Student: The target is a BAH domain-containing protein from an unclassified member of the Caudoviricetes.
Target sequence: MEQTVKKLKTVDVDYYDKHSNEDNLFFDVIDHHFEDDFLVISRYREYSDGVPRKVDEYLPKDAIARITVYQEKNDYLRYIDDLLTPFKKSDEKPKADIIDCHIIWYDKGTGGIMDKVIRYVESVTFEKRIDGHAVINYKEHPEDTVMKLFRVPQGDIMQLTRLVNGEQEGSWYE
Starting binder sequence: SEKEKKMLRRIISKLTMVAKSSNEEENRTIDYLIDKIYKEYPGVLDEEMKEKLEEIREIVKNN

Backbone model:
Amino acid sequence: MEQTVKKLKTVDVDYYDKHSNEDNLFFDVIDHHFEDDFLVISRYREYSDGVPRKVDEYLPKDAIARITVYQEKNDYLRYIDDLLTPFKKSDEKPKADIIDCHIIWYDKGTGGIMDKVIRYVESVTFEKRIDGHAVINYKEHPEDTVMKLFRVPQGDIMQLTRLVNGEQEGSWYE
Amino acid sequence: SEKEKKMLRRIISKLTMVAKSSNEEENRTIDYLIDKIYKEYPGVLDEEMKEKLEEIREIVKNN
């Protein structure tokens, strides 16, 4: 049963350690939080009897490089579809990598830590002036021709992760 | 290319995980994605990848 009003999420966890990259896709996620030395993912898990049960998955916080939260399983499948789609023949432009940005920052407006994945990033530039920002130039939708800007003062950025075709290429901030 | 092979192996692993708990709509999407892999990447697929893709189809059938 899918709860369209209270949709369960899909969480993809990327570890620093290469050995654990493949095993960390969690479905039917109610929420997640950090507790002591762990990331705790609360989700429904179906057992062999077909009865879904709420479980808490404990993941070592120190090993986690990044998490990506999808609203539902189909959003993840759409991401896979985008990865598999070759460049459109009618454009005759070379195939380009899909670049996404996961940013964690302190937002002075709300006074709290914010977390966002910005899709279809064309560029990230760092201003060299006193109040310099990171400027993320991106498309709201992949087919858009009009770019949008996302700006955060560099001193407020806690993590800025670059994804190329869904693969992490490291983090600028740890 | 090795980059494409690495991408496909990762995608196949993730589709296997999705298929284990998929509903009817998700099953149709998974079947579509498998067909797309065969259509767009025929020269990249090795026998192991093809075996895993067929395993995913069987999982989807049994859901």
């Amino acid at each position: 049963m899918e709860q369209t009003v209270k949709k369960l999420k899909t969480v993809d966890v990327d570890y620093y350690d290469k050995h654990s990259n493949e095993d960390n896709l969690f479905f039917d996620v109610i929420d997640h939080h950090f507790e002591d030395d762990f990331l705790v993912i609360s989700r429904y898990r179906e057992y062999s009897d077909g009865v879904p049960r709420k479980v808490d998955e404990y993941l070592p916080k120190d090993a986690i490089a990044r998490i990506t939260v999808y609203q539902e399983k189909n959003d993840y499948l759409r991401y896979i579809d985008d990865l598999l789609t070759p460049f459109k023949k009618s454009d005759e432009k070379p195939k380009a990598d899909i670049i996404d940005c996961h940013i964690i920052w302190y937002d002075k407006g709300t006074g709290g830590i914010m977390d966002k994945v910005i899709r279809y990033v064309e560029s990230v530039t760092f201003e060299k002036r006193i109040d310099g920002h990171a400027v993320i130039n991106y498309k709201e939708h992949p087919e858009d021709t009009v770019m949008k800007l996302f700006r955060v003062p560099q001193g407020d950025i806690m993590q800025l992760t670059r994804l190329v075709n869904g693969e992490q290429e490291g983090s600028w901030y740890e | 290319s090795e980059k494409e092979k690495k991408m496909l192996r990762r995608i196949i692993s993730k589709l296997t995980m999705v298929a284990k708990s998929s509903n009817e709509e998700e099953n149709r999407t998974i079947d579509y994605l498998i067909d797309k892999i065969y259509k767009e990447y025929p020269g990249v697929l090795d026998e192991e990848m093809k075996e895993k893709l067929e395993e995913i189809r069987e999982i989807v059938k049994n859901n």
No laboratory binding data stand behind anything said here; the structures and every effect on binding are computed predictions. Trial 1 changes helix 1 of the binder, with arginine 10 to valine and leucine 15 to tryptophan. Is this variant predicted to be a stronger or weaker binder than the current lead, which is the starting design?

Tutor: Weaker, by the prediction, so the starting design remains the current lead. Its Leu15 rests against the target's Ile80, while Arg10 makes only slight contact with the target's Asp12 and Asp14. The variant's complex is not modelled with confidence, so its new contacts can't be described. Tryptophan is much larger than leucine and may not fit against Ile80, but valine also removes a positive charge near two acids, and the trial can't separate the two.

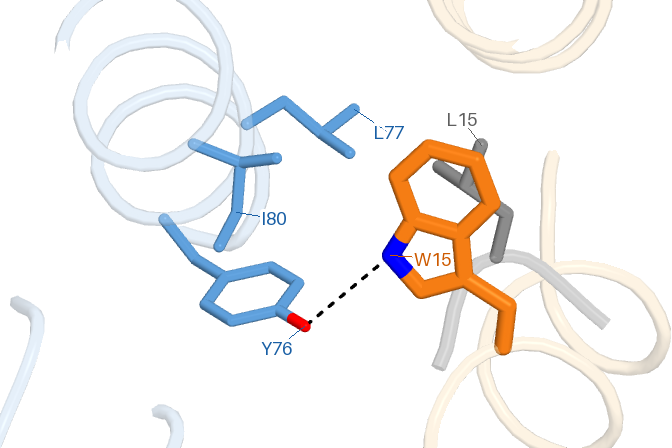
Close-up of leucine 15 to tryptophan, old side chain gray, new one orange, with the target's Tyr76, Leu77 and Ile80 in blue. The close-ups each come from a single predicted structure, whose polar contacts are dashed; only those that persist from model to model count as bonds in the text.

Student: Trial 2 moves to helix 2, with glutamate 26 to glycine and tyrosine 32 to leucine. Would you estimate that this improves, impairs or maintains binding?

Tutor: It likely impairs binding, according to the prediction, and the current lead stays. In that lead, Glu26 forms a salt bridge with the target's Lys73 and also touches Leu77, while Tyr32 hydrogen-bonds to the target's Asp81. The model gives no trustworthy placement for the variant. Still, neither glycine nor leucine has a side chain that could replace those polar contacts, which probably matters here.

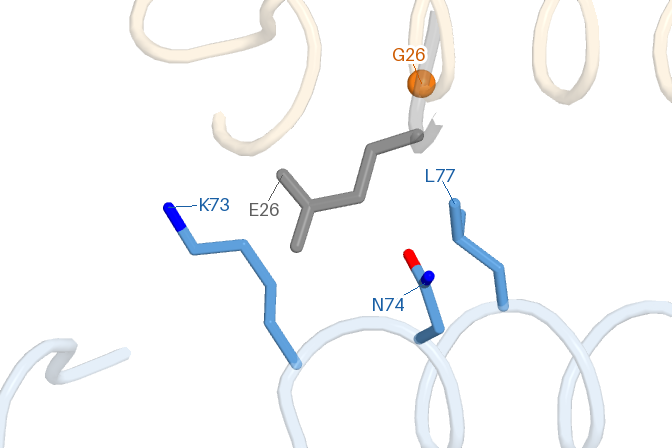
Close-up of glutamate 26 to glycine, with the target's Lys73, Asn74 and Leu77.

Student: Trial 3 pairs isoleucine 11 to glutamate, in helix 1, with leucine 33 to methionine, in helix 2. What is the predicted binding consequence?

Tutor: Decline. The lead is unchanged. Its Ile11 lies against the target's Ile80, Leu83 and Leu84, and its Leu33 against Leu77, Ile80 and Asp81. No reliable pose comes out for the variant. Glutamate would put a negative charge into a greasy patch, a likely reason for the loss, though the methionine's share remains unknown.

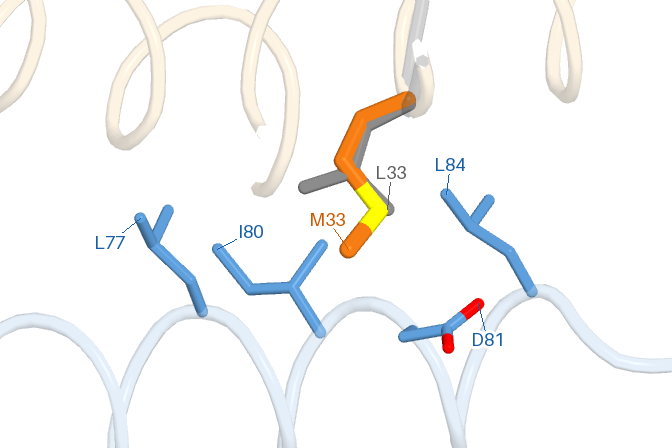
Close-up of leucine 33 to methionine, laid onto the earlier design's pose, with the target's Leu77, Ile80, Asp81 and Leu84.

Student: Trial 4 makes two substitutions near the end of helix 1: valine 18 to leucine and serine 21 to asparagine. Is the binder predicted to attach to the target better than before?

Tutor: No, about as before, so the current lead is kept. Val18 sits against the target's Phe27, Lys73, Tyr76 and Leu77; Leu18 keeps all but Leu77. Ser21 bonds to Lys73 through both its backbone and its side chain. Asn21 keeps the backbone bond, and its side chain turns to Asp28 and Phe27 instead. Gains and losses seem roughly to cancel.

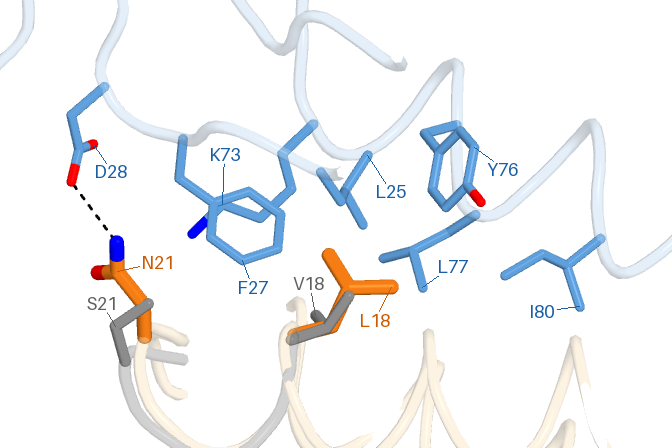
Close-up of valine 18 to leucine and serine 21 to asparagine, with the target's Leu25, Phe27, Asp28, Lys73, Tyr76, Leu77 and Ile80.

Student: Trial 5 has three substitutions: serine 13 to lysine and valine 18 to glycine in helix 1, and lysine 39 to aspartate in helix 2. Do they confer improved recognition of the target?

Tutor: Yes, recognition is predicted to improve, and all three are carried forward in a new current lead. Ser13 had no lasting contact with the target. Lys13 reaches the loop at the target's Ser20, Asn21 and Glu22, hydrogen-bonding to their backbone, and lies against Asn24. Gly18 gives up most of valine's contact, and residue 39 touches nothing steadily in either form. Elsewhere, the binder's Lys6 gains a salt bridge with the target's Asp17. The longer, charged side chain at 13 is a plausible source of the gain, but no variant isolates it.

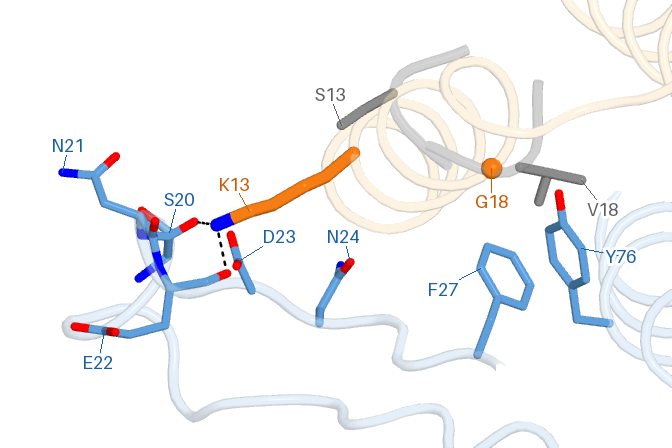
Close-up of valine 18 to glycine and serine 13 to lysine, with the target's Ser20, Asn21, Glu22, Asp23, Asn24, Phe27 and Tyr76.

Student: Trial 6 stays in helix 1: lysine 6 to arginine, glycine 18 to isoleucine and serine 21 to threonine. Is this a gain-of-affinity set?

Tutor: No, it is predicted to reduce affinity by a large margin, and the current lead stands. Ile18 does gain contacts, touching the target's Leu25, Phe27, Tyr76 and Leu77, and Thr21 adds a side-chain hydrogen bond to Lys73. But Arg6 loses the salt bridge that Lys6 had with Asp17, and Lys13 no longer rests on Asn24. Bulk at 18 may be bought at the expense of the loop contacts, though three changes are mixed here.

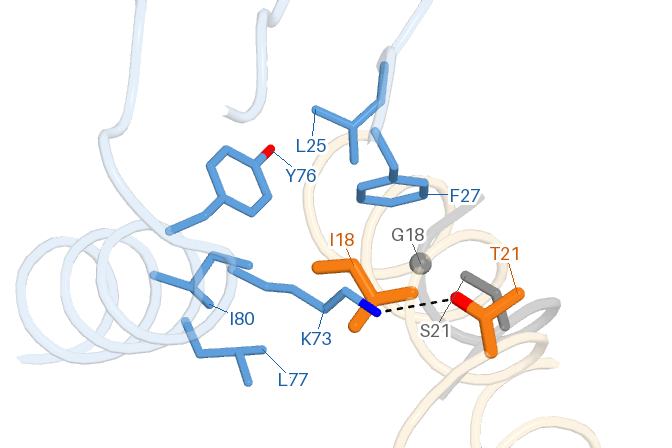
Close-up of glycine 18 to isoleucine and serine 21 to threonine, with the target's Leu25, Phe27, Lys73, Tyr76, Leu77 and Ile80.

Student: Trial 7 combines arginine 10 to histidine and methionine 17 to valine in helix 1 with glutamate 40 to serine in helix 2. Stronger or weaker than the current lead?

Tutor: Much weaker, by the prediction, so nothing is carried forward. Met17 touches the target's Asp23 and Leu25; the shorter Val17 meets Phe27 instead. Arg10 brushes several loop residues, including Asp14 and Asp17, and His10 holds none of them. Glu40's faint touch on Pro86 also goes, as does the salt bridge between the binder's Lys6 and Asp17. Weaker attachment to the acidic loops fits the result, but the blame can't be divided.

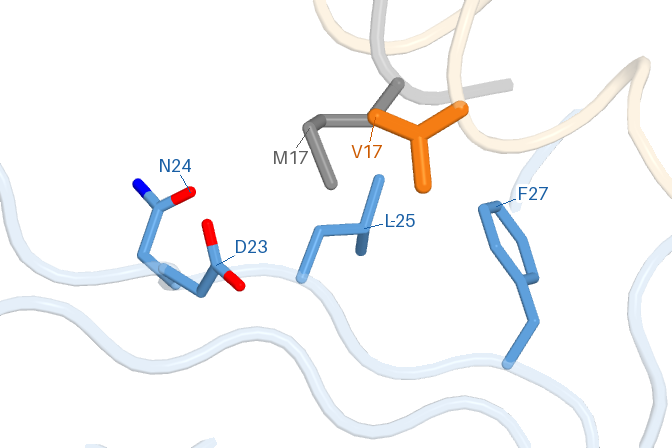
Close-up of methionine 17 to valine, with the target's Asp23, Asn24, Leu25 and Phe27.

Student: Trial 8 takes isoleucine 11 to lysine in helix 1, and isoleucine 30 to methionine and leucine 33 to phenylalanine in helix 2. Does this improve, impair or maintain binding?

Tutor: It likely impairs binding, and the predicted drop is large; the current lead remains. Ile11 and Leu33 both sit on the oily surface around the target's Ile80, while Ile30 only grazes Tyr76 and Leu77. The variant can't be placed with confidence. A charged lysine is a poor match for Ile80, Leu83 and Leu84, which may explain part of the fall.

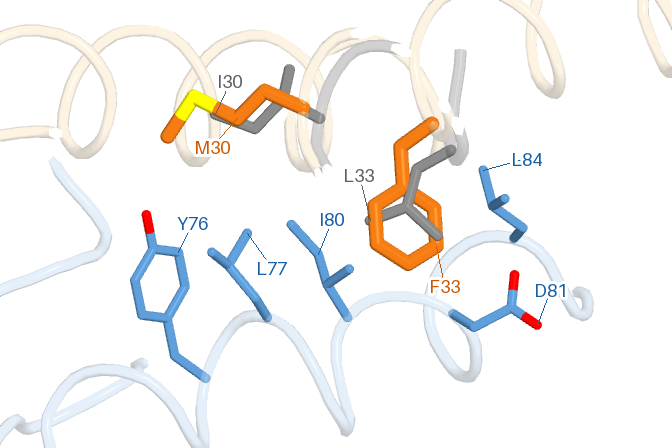
Close-up of leucine 33 to phenylalanine and isoleucine 30 to methionine, with the target's Tyr76, Leu77, Ile80, Asp81 and Leu84.

Student: Trial 9 pairs lysine 13 to arginine with glycine 18 to leucine, both in helix 1. A verdict on the predicted consequence?

Tutor: Decline, and a steep one, so the lead is kept. Leu18 makes broad contact with the target's Leu25, Phe27, Lys73, Tyr76 and Leu77. Yet Arg13 keeps none of the steady contacts that Lys13 had with Ser20, Asn21, Glu22 and Asn24, and Lys6 loses Asp17. Charge alone doesn't seem to be enough at 13, but the larger residue at 18 may also have contributed.

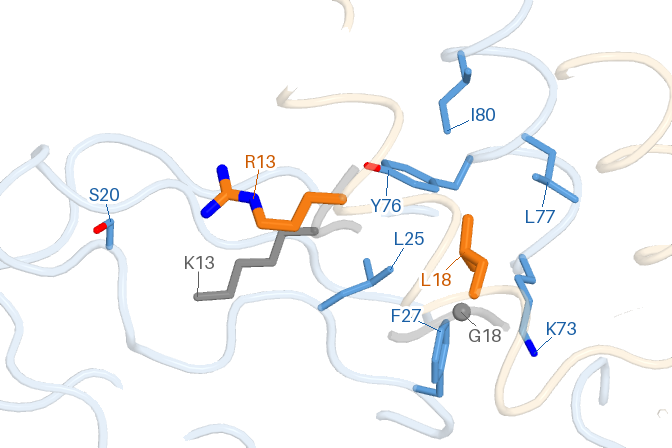
Close-up of glycine 18 to leucine and lysine 13 to arginine, with the target's Ser20, Leu25, Phe27, Lys73, Tyr76, Leu77 and Ile80.

Student: Trial 10 substitutes methionine 17 to lysine in helix 1 and isoleucine 37 to valine in helix 2. Does the binder attach better than before, as predicted?

Tutor: No, about as before, and the current lead doesn't change. Lys17 gains a salt bridge with the target's Asp23 and stays on Leu25. Val37 still rests on Leu84, as Ile37 does. Against that, Lys13 loses its hydrogen bond to the backbone of Asn21, which may offset the new charge pairing.

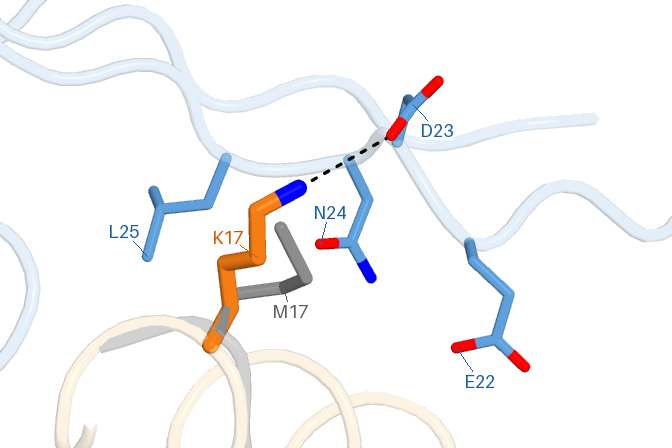
Close-up of methionine 17 to lysine, with the target's Glu22, Asp23, Asn24 and Leu25.

Student: Trial 11 changes lysine 14 to arginine in helix 1 and lysine 50 to isoleucine in helix 3. Is recognition of the target improved?

Tutor: Yes, recognition is predicted to improve, and both substitutions enter the new current lead. Lys14 already has salt bridges with the target's Asp12 and Asp14 and a hydrogen bond to the backbone of Val13. Arg14 keeps all of these and also lies against Asn24 and Leu25. Residue 50 has no steady contact before or after. Arginine's larger charged group probably helps by covering more of the loop, although the change at 50 is not ruled out.

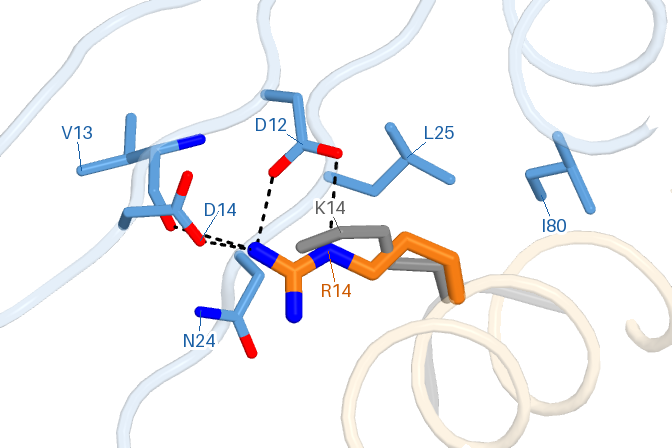
Close-up of lysine 14 to arginine, with the target's Asp12, Val13, Asp14, Asn24, Leu25 and Ile80.

Student: Trial 12 tests arginine 14 to glutamine, in helix 1, with tyrosine 41 to phenylalanine, in the loop after helix 2. Is it a gain in affinity?

Tutor: No, it is predicted to reduce affinity, so the lead keeps Arg14 and Tyr41. Gln14 hydrogen-bonds to the target's Tyr76 but has no charge to pair with Asp12 and Asp14. Phe41 still covers Leu84 but lacks the hydroxyl, and the hydrogen bond to Leu84's backbone is gone. Either loss could account for the drop.

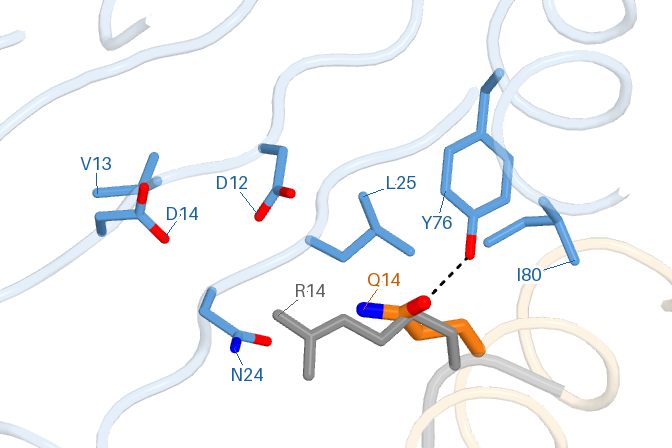
Close-up of arginine 14 to glutamine, with the target's Asp12, Val13, Asp14, Asn24, Leu25, Tyr76 and Ile80.

Student: Trial 13 makes three substitutions in helix 1: glutamate 4 to isoleucine, arginine 14 to lysine and glycine 18 to methionine. Stronger or weaker?

Tutor: Far weaker, by the prediction, and the lead holds. Met18 spreads over the target's Phe27, Lys73, Tyr76 and Leu77. Lys14 keeps the salt bridge with Asp12 but not the one with Asp14, and Lys13 loses its contacts with Glu22 and Asn24. Residue 4 has no steady contact in either form. Once more, a bulky residue at 18 coincides with a weaker hold on the loop.

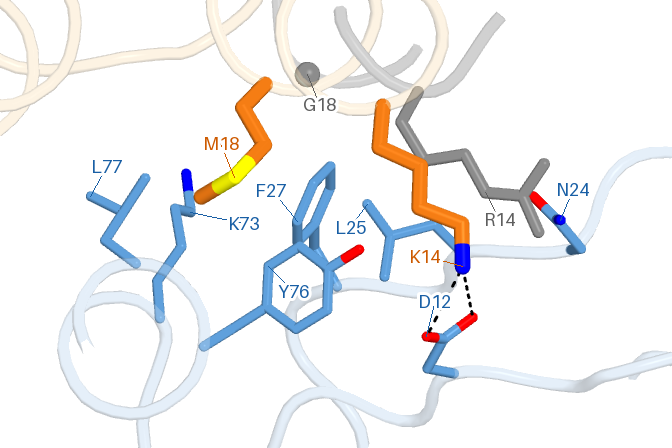
Close-up of arginine 14 to lysine and glycine 18 to methionine, with the target's Asp12, Asn24, Leu25, Phe27, Lys73, Tyr76 and Leu77.

Student: Trial 14 turns to helix 2, with glutamate 26 to leucine and leucine 33 to arginine. What is the estimate for binding?

Tutor: Likely impaired, and severely, so neither is kept. Glu26 pairs with the target's Lys73 and touches Asn74 and Leu77; Leu33 lies on Leu77, Ile80 and Asp81. The variant yields no dependable pose. The swap removes a charge that has a partner and puts another on a largely oily patch, a mismatch that probably hurts at both places.

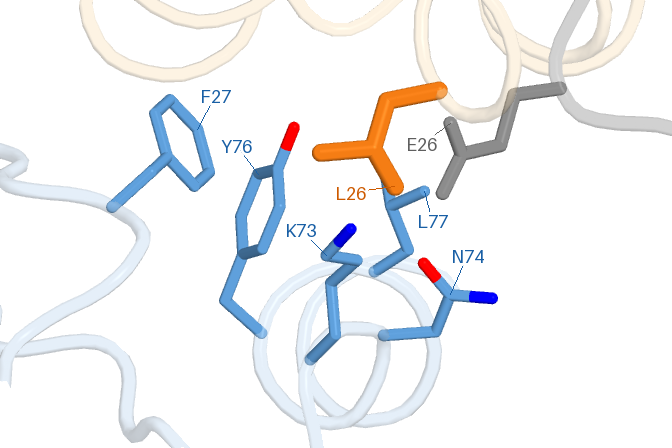
Close-up of glutamate 26 to leucine, with the target's Phe27, Lys73, Asn74, Tyr76 and Leu77.

Student: Trial 15 takes lysine 13 to tyrosine in helix 1, with glutamate 26 to alanine and isoleucine 30 to leucine in helix 2. What follows for predicted binding?

Tutor: Decline, again a large one, and the lead is unchanged. Tyr13 merely skims the target's Glu22, Asp23 and Asn24, without Lys13's hydrogen bonds. Ala26 can't form the salt bridge with Lys73, and Leu30 has a looser hold on Leu77 than Ile30. Tyr32 gains a hydrogen bond to Asp81, evidently too little to compensate for the lost polar contacts.

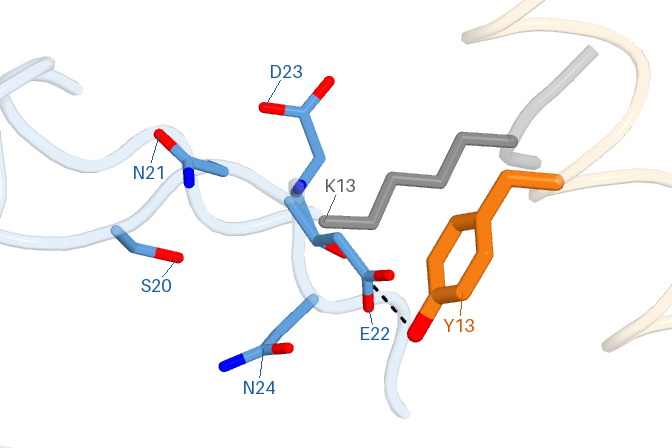
Close-up of lysine 13 to tyrosine, with the target's Ser20, Asn21, Glu22, Asp23 and Asn24.

Student: Trial 16 substitutes glutamate 4 to isoleucine and methionine 17 to glutamine, both in helix 1. Is the binder predicted to attach better than before?

Tutor: Yes, it is predicted to attach better, and both substitutions go into a new current lead. Met17 touches the target's Asp23, Asn24 and Leu25 without any hydrogen bond. Gln17 hydrogen-bonds to the side chain of Asn24 and to the backbone of Asn24 and Leu25. Residue 4 still has no steady contact. A polar side chain on this polar loop is the likelier reason, though the two changes were not tested apart.

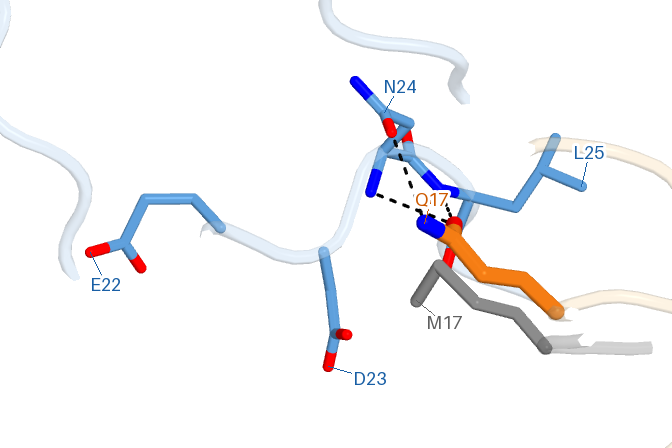
Close-up of methionine 17 to glutamine, with the target's Glu22, Asp23, Asn24 and Leu25.

Student: Trial 17 changes lysine 13 to histidine in helix 1 and threonine 29 to valine in helix 2. Does recognition improve?

Tutor: No, recognition is predicted to worsen, and the current lead stays. His13 keeps a hydrogen bond to the backbone of the target's Glu22 but loses those to Ser20 and Asn24. Val29 rests on Leu77 just as Thr29 does. The shorter reach of histidine is a reasonable explanation.

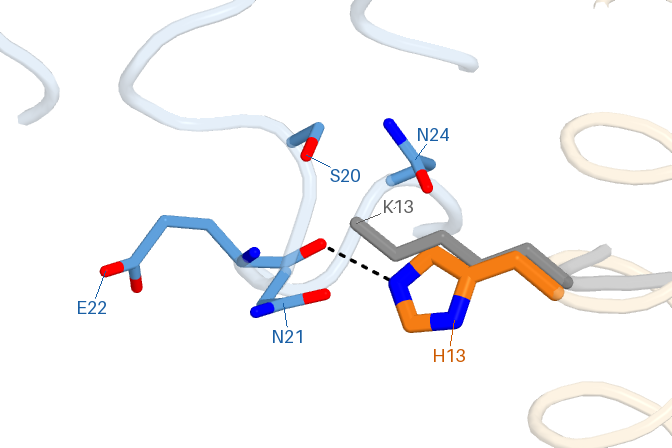
Close-up of lysine 13 to histidine, with the target's Ser20, Asn21, Glu22 and Asn24.

Student: Trial 18 pairs arginine 14 to lysine, in helix 1, with isoleucine 37 to phenylalanine, in helix 2. Does affinity go up?

Tutor: No, affinity is predicted to fall, so the lead is retained. Lys14 holds both salt bridges, with the target's Asp12 and Asp14, but no longer covers Asn24 and Leu25. Gln17 loses its bond to the side chain of Asn24. Phe37 still meets Leu84. The smaller reach of lysine may be to blame, but phenylalanine's part is unresolved.

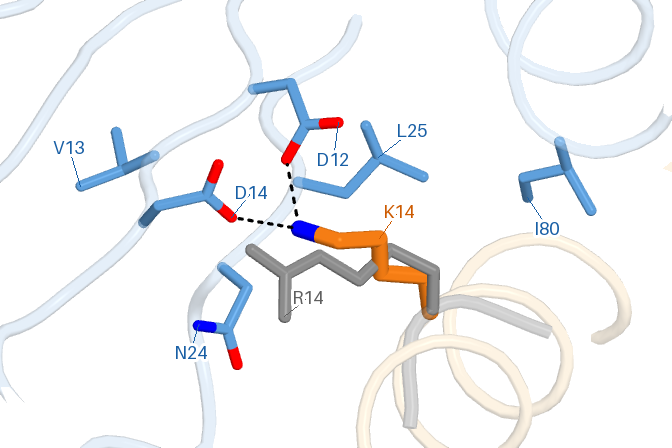
Close-up of arginine 14 to lysine, with the target's Asp12, Val13, Asp14, Asn24, Leu25 and Ile80.

Student: Which design is the overall best, and how does it compare with the start?

Tutor: The best is the lead from trial 16, predicted to bind far better than the starting design. It carries isoleucine 4, lysine 13, arginine 14, glutamine 17, glycine 18, aspartate 39 and isoleucine 50.
Final binder sequence: SEKIKKMLRRIIKRLTQGAKSSNEEENRTIDYLIDKIYDEYPGVLDEEMIEKLEEIREIVKNN

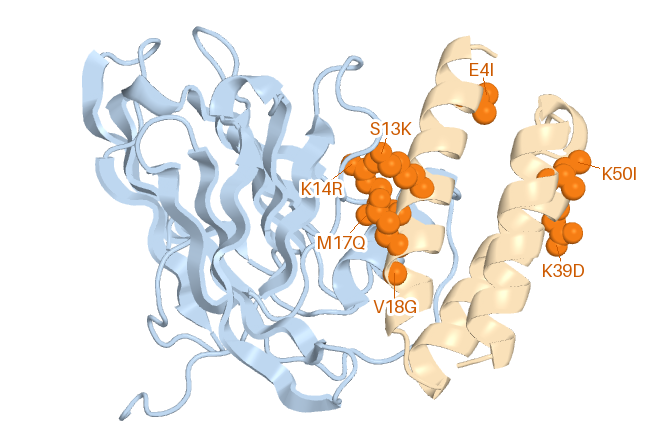
The whole final complex, target pale blue and binder pale orange, with the side chains that differ from the start as orange spheres.

Student: What, then, does this target want from a binder?

Tutor: The predictions favor a helix 1 that treats the target's loops as polar and acidic. Position 13 does best with lysine; arginine, tyrosine and histidine all appear in weaker variants. Position 14 wants a positive charge, preferably arginine, to meet Asp12 and Asp14 while covering Asn24 and Leu25. Position 17 suits glutamine, which can hydrogen-bond around Asn24. At 18, glycine is favored: isoleucine, leucine and methionine each add contact there, yet each comes with a large predicted loss. Those variants carried other changes too, so the case against bulk is strong but not isolated.

The other face needs oily side chains. Ile11, Leu15, Leu33 and Ile37 cover the target's Leu77, Ile80, Leu83 and Leu84 between them. The predictions advise against charge at 11 or 33, and give no support for larger aromatics at 15, 33 or 37; valine at 37 seems tolerated. Around that patch, keep glutamate at 26 for Lys73, and tyrosine at 41 for the backbone of Leu84. Lys36, never varied, pairs with Asp81. Most of these substitutions were tested in company, so each is a preference to test singly, and more contact is not by itself a sign of better predicted binding.